# Designing a minibinder against a CheX-like domain

A phenylalanine, with its large aromatic ring, sits in a loop just past a helix of the target, a chemotaxis phosphatase CheX-like domain-containing protein from Desulfatirhabdium butyrativorans. Every structure and binding outcome described here comes from computation, not experiment.

Target sequence: MTAGALNATLMEVASEMLESLAFMFSTPDTTDFDPPESDAFRIVTVEFDGPFSGALVLMAAEETLPELTASMLGVEETEISSEQKEDALKETLNVVCGNLLPRIAGKEAVFDIARPISMSRIELEALLQVRQPMAKVLLDLDAGSWMFWLFQRS

Starting binder: MKTVAELLASASEGNPDELAEEIGERGLTKEEFFKIAKEVFEGKSVERKAAIKRLYRIVVHRYFRR

The two are predicted to dock like this:
Amino acid sequence: MTAGALNATLMEVASEMLESLAFMFSTPDTTDFDPPESDAFRIVTVEFDGPFSGALVLMAAEETLPELTASMLGVEETEISSEQKEDALKETLNVVCGNLLPRIAGKEAVFDIARPISMSRIELEALLQVRQPMAKVLLDLDAGSWMFWLFQRS
Amino acid sequence: MKTVAELLASASEGNPDELAEEIGERGLTKEEFFKIAKEVFEGKSVERKAAIKRLYRIVVHRYFRR
């Protein structure tokens, strides 16, 4: 699968999962990007192991998290804790990863997908300095941007 | 008897709990419900879109748990 096909696949899966999980709609943005230096984002990552091993990283604008969390928990946005936002973002990443990997490796491929964890911007920057992502995508949502990076581990 | 599309379109005017209950009784899959909701959602005013989103979330939480 070409690099362009990987980006398109990741874009499609991420968009479809946001729509079905949270009824949130995105506009693809093909502009090249680096992680923003702002503290207005949260970062989560999930590791997987199977026919190949790697990690999927999601950096999401903080202002998108109340709507995401309300949709996924079935609650009003009036009082949502930081822990609930983090859990919703982790669950979203897990669902994107689980739907992405079969499209890359085939429906019969078996992956062990770890539980998602939080990641700091410094950790993401360090990772990007030493590894080229297999795919990277930017989604524009109403309240801010979501960025994904797919990494392969040797 | 109203269709699921008509129930969703009534989101800004009706009681969300009652509308969600009527939708839940129809026995749709999550995919079927999402397709209908997406079609009803497009082209609506901001206020109507917000009401449809709220109703969508109630239905998904009650009937389509992960």

Each step mutates the baseline, the best binder so far. The 66-residue starting design has no reliably predicted binding mode.

## Step 1: F34Q/R57E

The binder's F34, in helix 3, becomes polar, and its R57, in helix 4, reverses charge. Neither has a known partner yet. The variant ranks lower and is dropped. Its placement remains uncertain, so contacts offer no explanation.

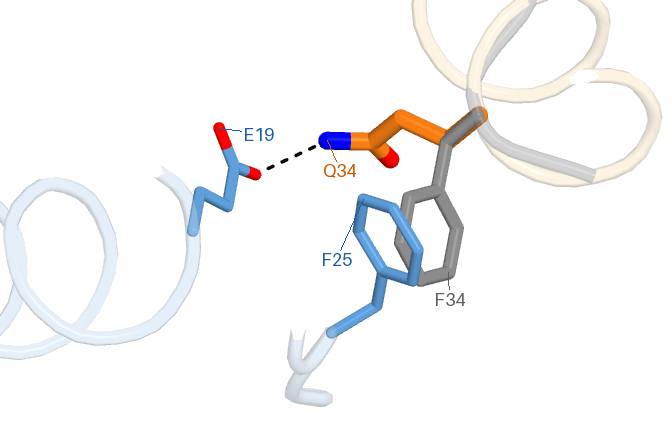
F34Q near target E19 and F25, with the old side chain in gray, the new one in orange and target residues in blue. These views use one predicted model apiece and draw its polar contacts as dashes; the discussion ignores those that don't recur across predictions.

## Step 2: F41Y/Y56W

Two binder aromatics without established contacts change: F41 gains a hydroxyl and Y56 a larger ring system. The pair is predicted to strengthen binding greatly and becomes the baseline. A confident complex emerges, with Y41 against target F23 and F25, and W56 against target A22 and F23. Added aromatic surface around this loop probably anchors the binder.

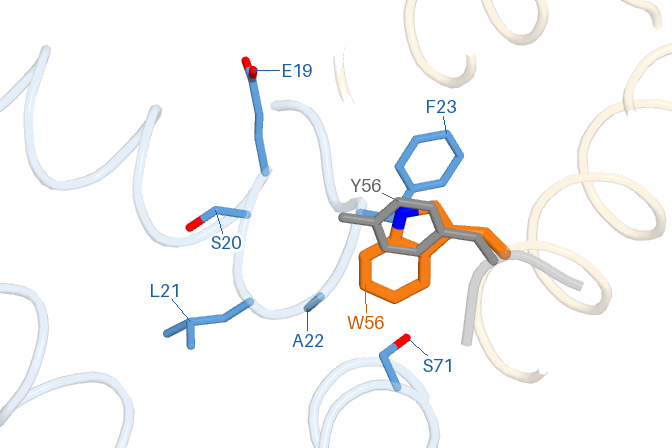
Y56W with target E19, S20, L21, A22, F23 and S71.

## Step 3: A37S/R66K

Binder A37 touches target F23, and the terminal R66 rests on target M72. The mutations are predicted to be tolerated, with no real gain, so the baseline stays. S37 still meets target F23, plausibly because serine is also small. K66 has no lasting partner, while binder R65 gains a hydrogen bond to the target's S71 backbone.

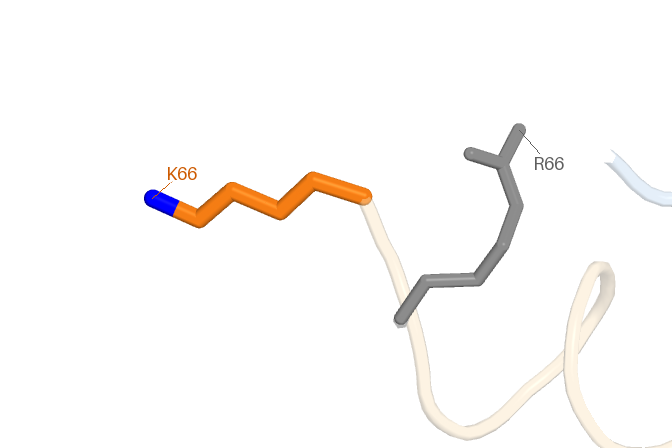
R66K, with no target residue close enough to be drawn.

## Step 4: Y41F/R57Y

Binder Y41 lies against target F23 and F25. R57 touches target A70 and S71, hydrogen-bonds to S71 and forms a salt bridge with E77. The modelled interface deteriorates sharply, leaving no dependable placement, and the variant is discarded. Tyrosine cannot supply arginine's charge, a plausible cause, although position 41 changes too.

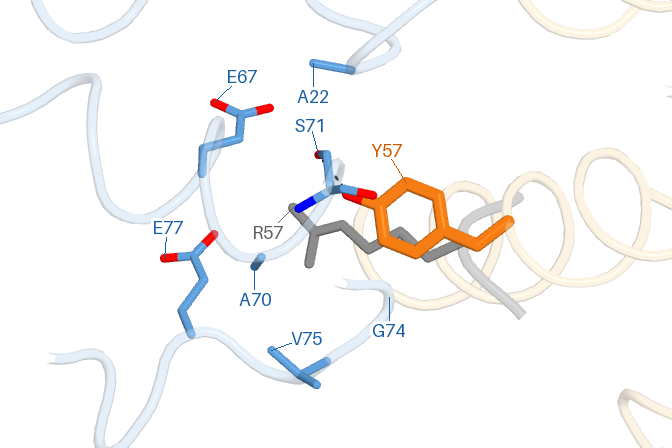
R57Y with target A22, E67, A70, S71, G74, V75 and E77.

## Step 5: K38W/R66M

Binder K38 pairs with target E19 and lies along F25, while R66 contacts target M72. This variant ranks far lower and is set aside, its position now uncertain. Lysine offers a nonpolar stem for the ring and a charged tip for the glutamate, so tryptophan probably fills only part of that role.

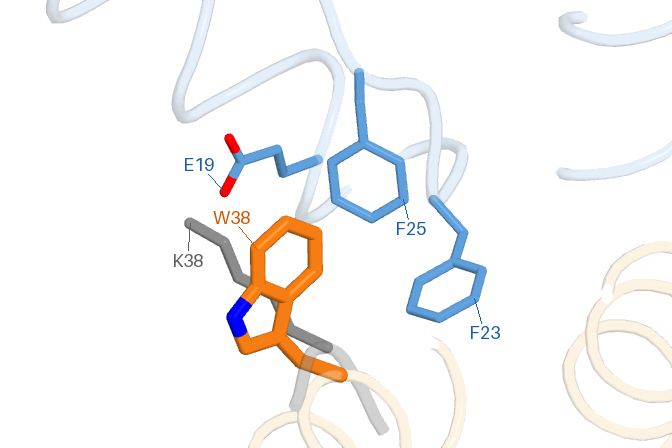
K38W with target E19, F23 and F25.

## Step 6: R26T/Y41F

R26, in binder helix 2, has no persistent target contact, whereas Y41 meets target F23 and F25. The combination is predicted to be helpful and is carried forward. F41 keeps both partners and T26 stays off the interface. Binder I52 now reaches target F23, and R66 pairs with target E91. The hydroxyl at 41 appears dispensable, which points toward R57Y as the problem in step 4.

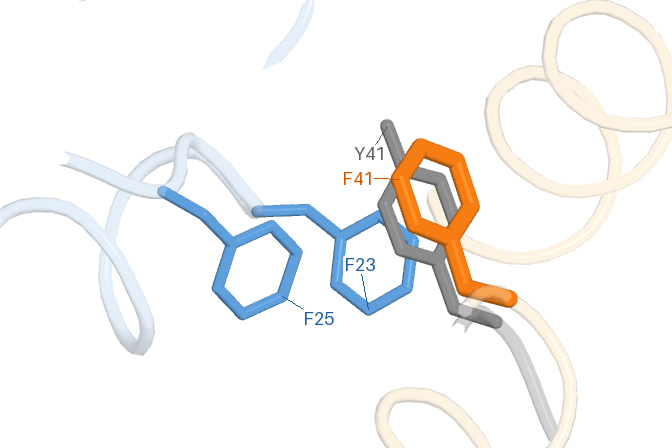
Y41F with target F23 and F25.

## Step 7: K53R/R57N

Binder K53 touches target F23 and pairs with E67, and R57 engages target A70, S71 and E77. Mutating both is predicted to weaken binding severely, so the baseline stands. R53 keeps its partners and adds a hydrogen bond to the target's F23 backbone. N57, shorter and neutral, retains only target S71, and binder R66 loses target E91. The missing salt bridges may explain the fall.

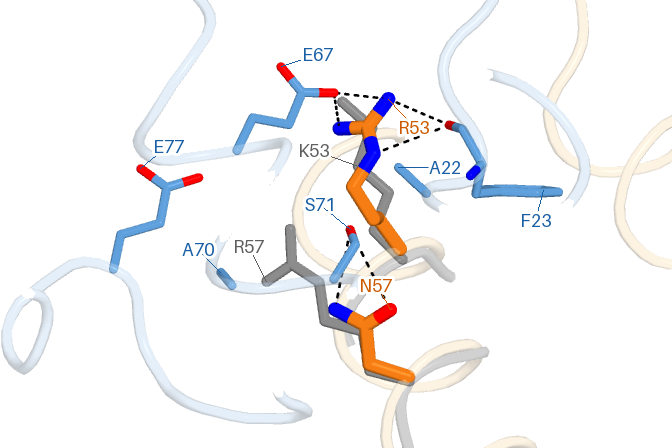
K53R/R57N with target A22, F23, E67, A70, S71 and E77.

## Step 8: F34H/K53Y

Binder F34 rests on target S20, and K53 spans target F23 and E67. The pair is predicted to be very damaging and is not kept. No trustworthy complex remains. Removing the charge facing target E67 and making ring 34 more polar could each contribute.

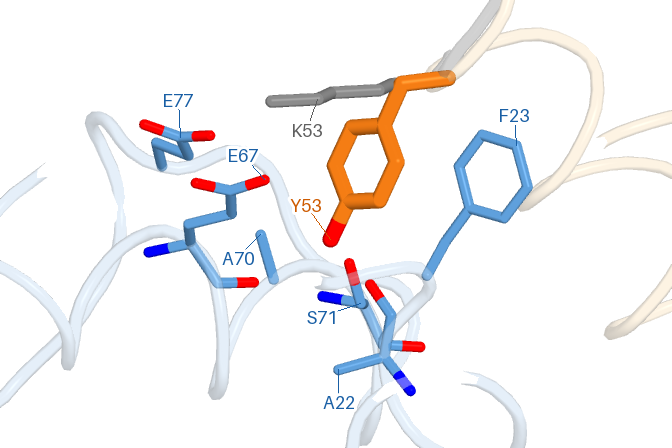
K53Y with target A22, F23, E67, A70, S71 and E77.

## Step 9: F34P/R57A

These mutations remove the binder's ring beside target S20 and its arginine reaching target A70, S71 and E77. The design ranks much lower, cannot be placed confidently and is dropped. Proline may distort helix 3, and alanine can form neither the side-chain hydrogen bond nor the salt bridge.

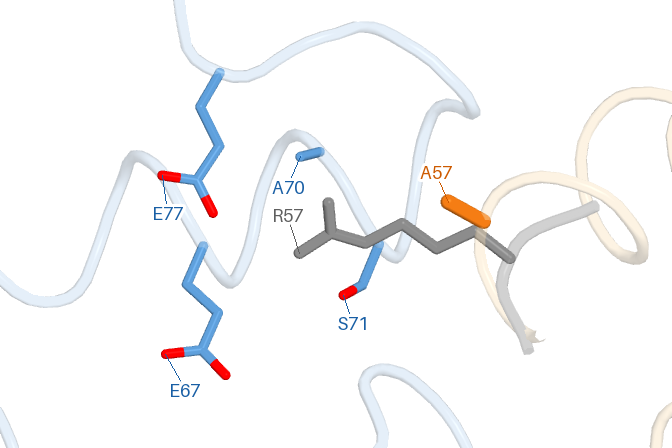
R57A with target E67, A70, S71 and E77.

## Step 10: F34Y/R57Y

Tyrosine replaces both binder F34, which touches target S20, and R57, the partner of target A70, S71 and E77. Predicted binding weakens greatly, with no reliable arrangement, and the baseline holds. R57Y is shared with step 4, making it the likelier cause, though F34Y is not tested alone.

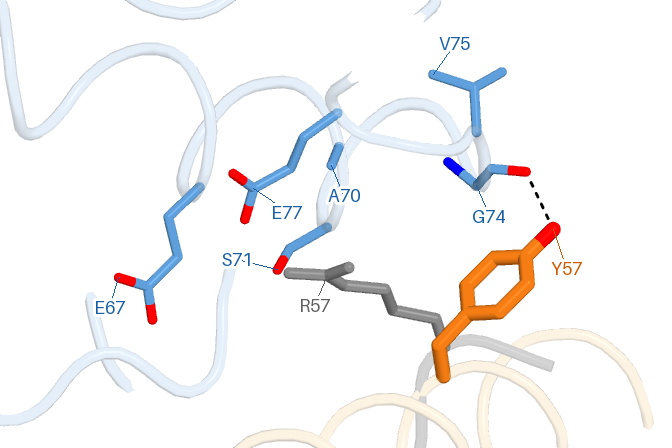
R57Y with target E67, A70, S71, G74, V75 and E77.

## Step 11: K44G/V46P

Binder K44 lies in a loop and V46 at the start of helix 4, neither in steady contact with the target. The modelled interface improves, and both mutations are kept.

The new residues also stay clear of the target, but others shift. Binder F34 gains target E19 and F23, and W56 hydrogen-bonds to the target's S71 backbone while leaving A22. Binder R57 loses its packing against target S71, and H61 its hydrogen bond to that residue's backbone. Glycine suits turns and proline suits helix starts, so the effect may come through the binder's shape.

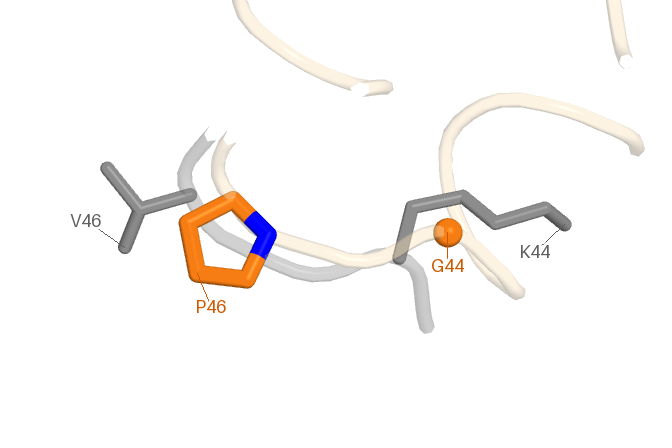
K44G/V46P, with no target residue close enough to be drawn.

## Step 12: F34H/A37M

Binder F34 now covers target E19, S20 and F23, with A37 also against F23. The change is predicted to be highly harmful and is discarded. The binder has no confident placement. Methionine may crowd a space that accepts alanine or serine, and histidine may be too polar at 34.

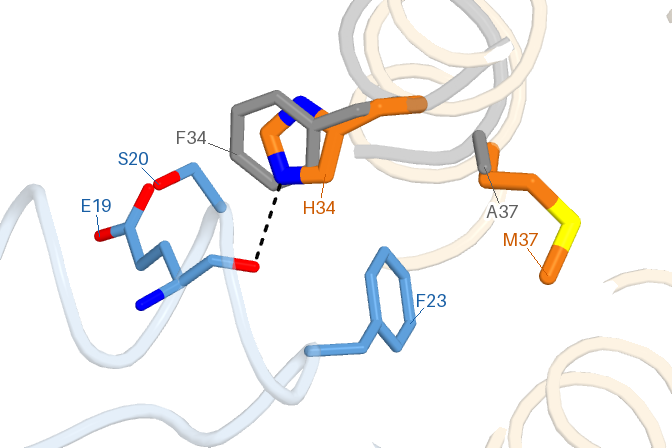
F34H/A37M with target E19, S20 and F23.

## Step 13: F34L/W56Y

Binder F34 contacts target E19, S20 and F23, while W56 touches target F23 and S71 and hydrogen-bonds to the S71 backbone. The variant ranks far below the baseline, which stays.

L34 keeps all its partners, but Y56 retains only target F23. Binder R57 trades packing on target E77 for S71, and V60 loses target G74. Together with step 2, this suggests that tryptophan's larger ring bridges target F23 and S71 better than tyrosine's.

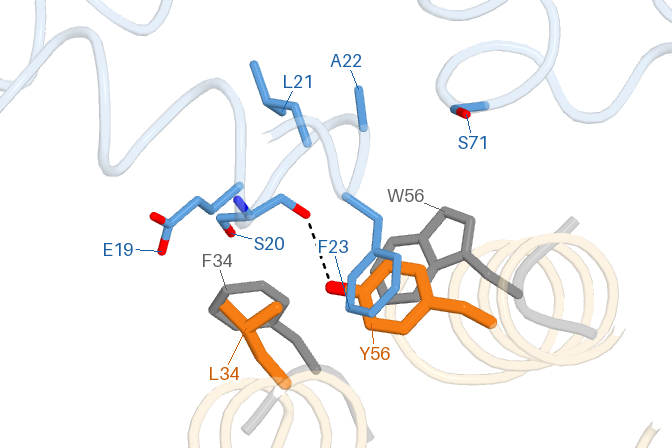
F34L/W56Y with target E19, S20, L21, A22, F23 and S71.

## Step 14: K30E/F41Y

Binder K30 only grazes target S20 and L21, and F41 sits against target F23 and F25. The pair is predicted to be advantageous and forms the new baseline.

E30 brushes target S20, and Y41 keeps both aromatic partners. Binder W56 gains target L21 and A22 but loses its backbone hydrogen bond. R57 shifts its packing from target E77 to S71, and V60 leaves target G74. These contacts do not clearly explain the gain. Since both directions of the swap at 41 accompany improvements, either ring seems acceptable.

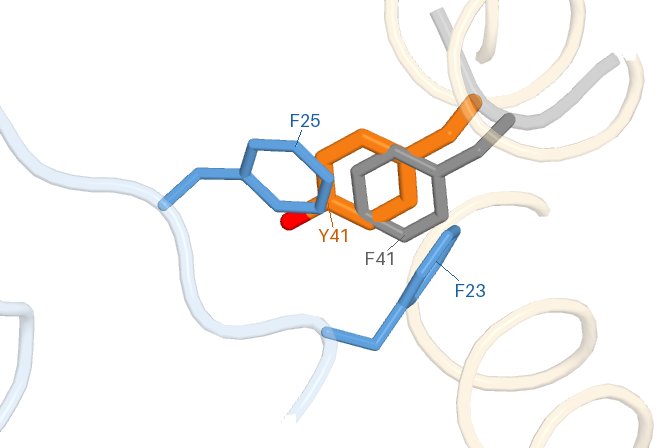
F41Y with target F23 and F25.

## Step 15: F34V/K38R

Binder F34 packs against target E19, S20 and F23, and K38 engages target E19 and F25. The modelled interface deteriorates markedly, so neither mutation is kept. R38 preserves the salt bridge and packing, whereas V34 scarcely reaches target E19 and F23. Lost coverage at 34 is the likelier cause.

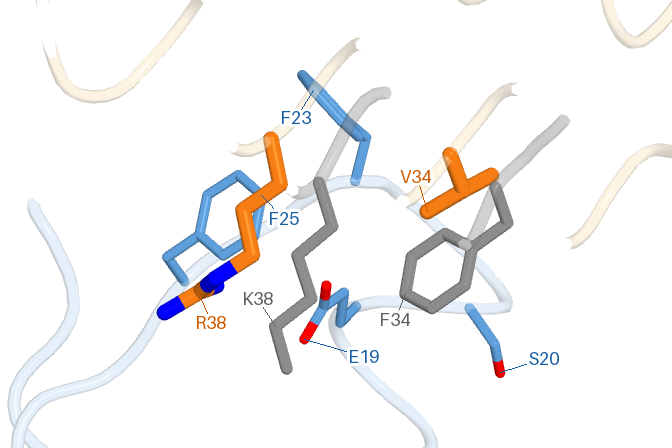
F34V/K38R with target E19, S20, F23 and F25.

## Step 16: Y41V/H61Y

Binder Y41 meets target F23 and F25. H61 lies against target M72, L73 and G74 and hydrogen-bonds to the backbone of S71 and G74. The design ranks far lower and is dropped.

V41 touches the same rings with a smaller side chain. Y61 bonds to the target backbone at S71 and M72 instead, and binder W56 loses target L21. Reduced aromatic packing or a poorer fit at 61 could be responsible.

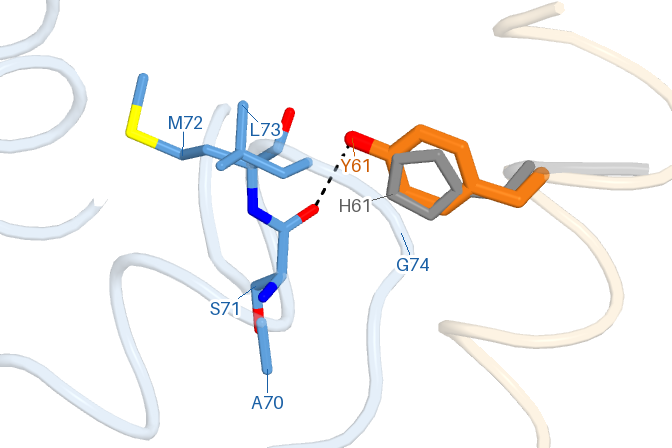
H61Y with target A70, S71, M72, L73 and G74.

## Step 17: R57Y/H61T

Binder R57 engages target A70, S71 and E77, and H61 follows the target from S71 to G74. These mutations are predicted to weaken binding greatly, leaving the baseline unchanged.

Y57 keeps its packing and bonds to the target's V75 backbone, but loses the salt bridge and the S71 hydrogen bond. T61 touches only target G74. Binder R65 gains a bond to the target's S71 backbone, apparently too little to compensate.

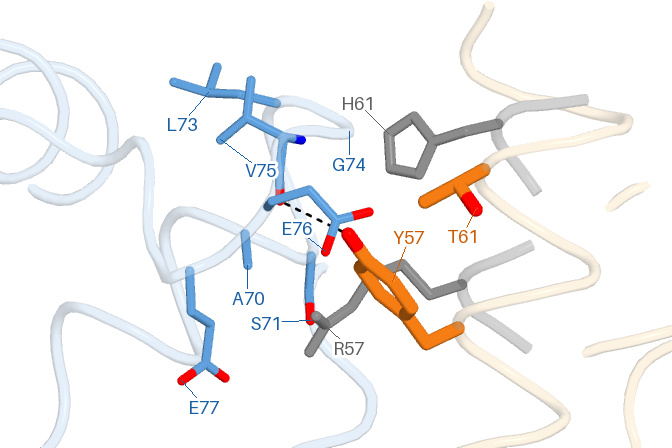
R57Y/H61T with target A70, S71, L73, G74, V75, E76 and E77.

## Step 18: A37V/R57M

Binder A37 sits against target F23, and R57 again contacts target A70, S71 and E77. The pair is predicted to be strongly damaging and is discarded.

M57 only packs against target S71, so length without polarity seems insufficient. V37 still touches target F23, but binder I52 loses that ring and K38 loses target F25, while R65 gains packing on target L21. Valine's bulk may push its neighbours away.

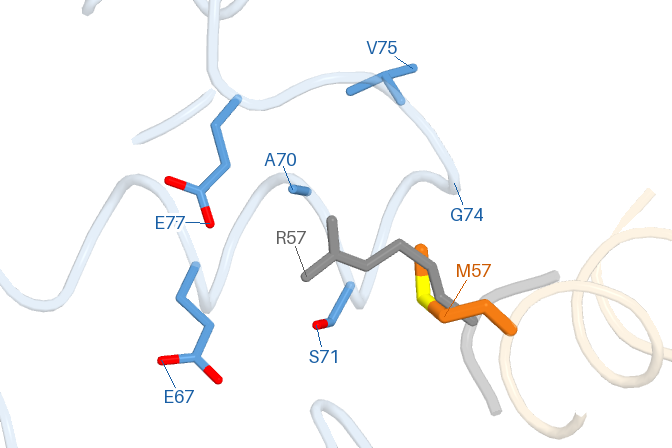
R57M with target E67, A70, S71, G74, V75 and E77.

## The final design

The best design comes from step 14 and carries R26T/K30E/F41Y/K44G/V46P/Y56W. It ranks far above the start, with a confidently predicted interface.

Final binder: MKTVAELLASASEGNPDELAEEIGETGLTEEEFFKIAKEVYEGGSPERKAAIKRLWRIVVHRYFRR

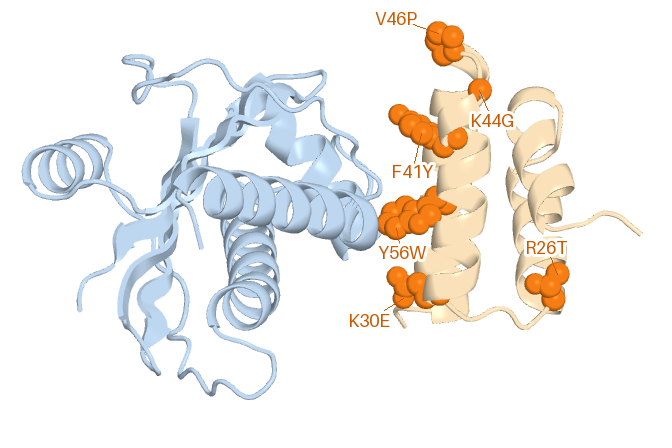
The final complex, with the target in pale blue, the binder in pale orange and side chains that differ from the start as orange spheres.

## What this target wants

The predictions favor surrounding target F23 with binder helices 3 and 4. That means phenylalanine at binder position 34, a small residue at 37, phenylalanine or tyrosine at 41, and tryptophan at 56, with I52 completing the nonpolar cluster.

Around it, they favor long, positive binder side chains facing the target's glutamates: K38 for E19, K53 for E67 and R57 for E77. Binder H61 hydrogen-bonds to the target backbone at S71 and G74, and R65 does so at S20 and L21.

Because the mutations come in pairs, individual effects remain inferences. Still, the models argue against shrinking the rings at binder positions 34, 41 and 56, enlarging 37 beyond serine, replacing H61, or removing the charges at 38, 53 and 57. Every variant lacking R57 ranks lower.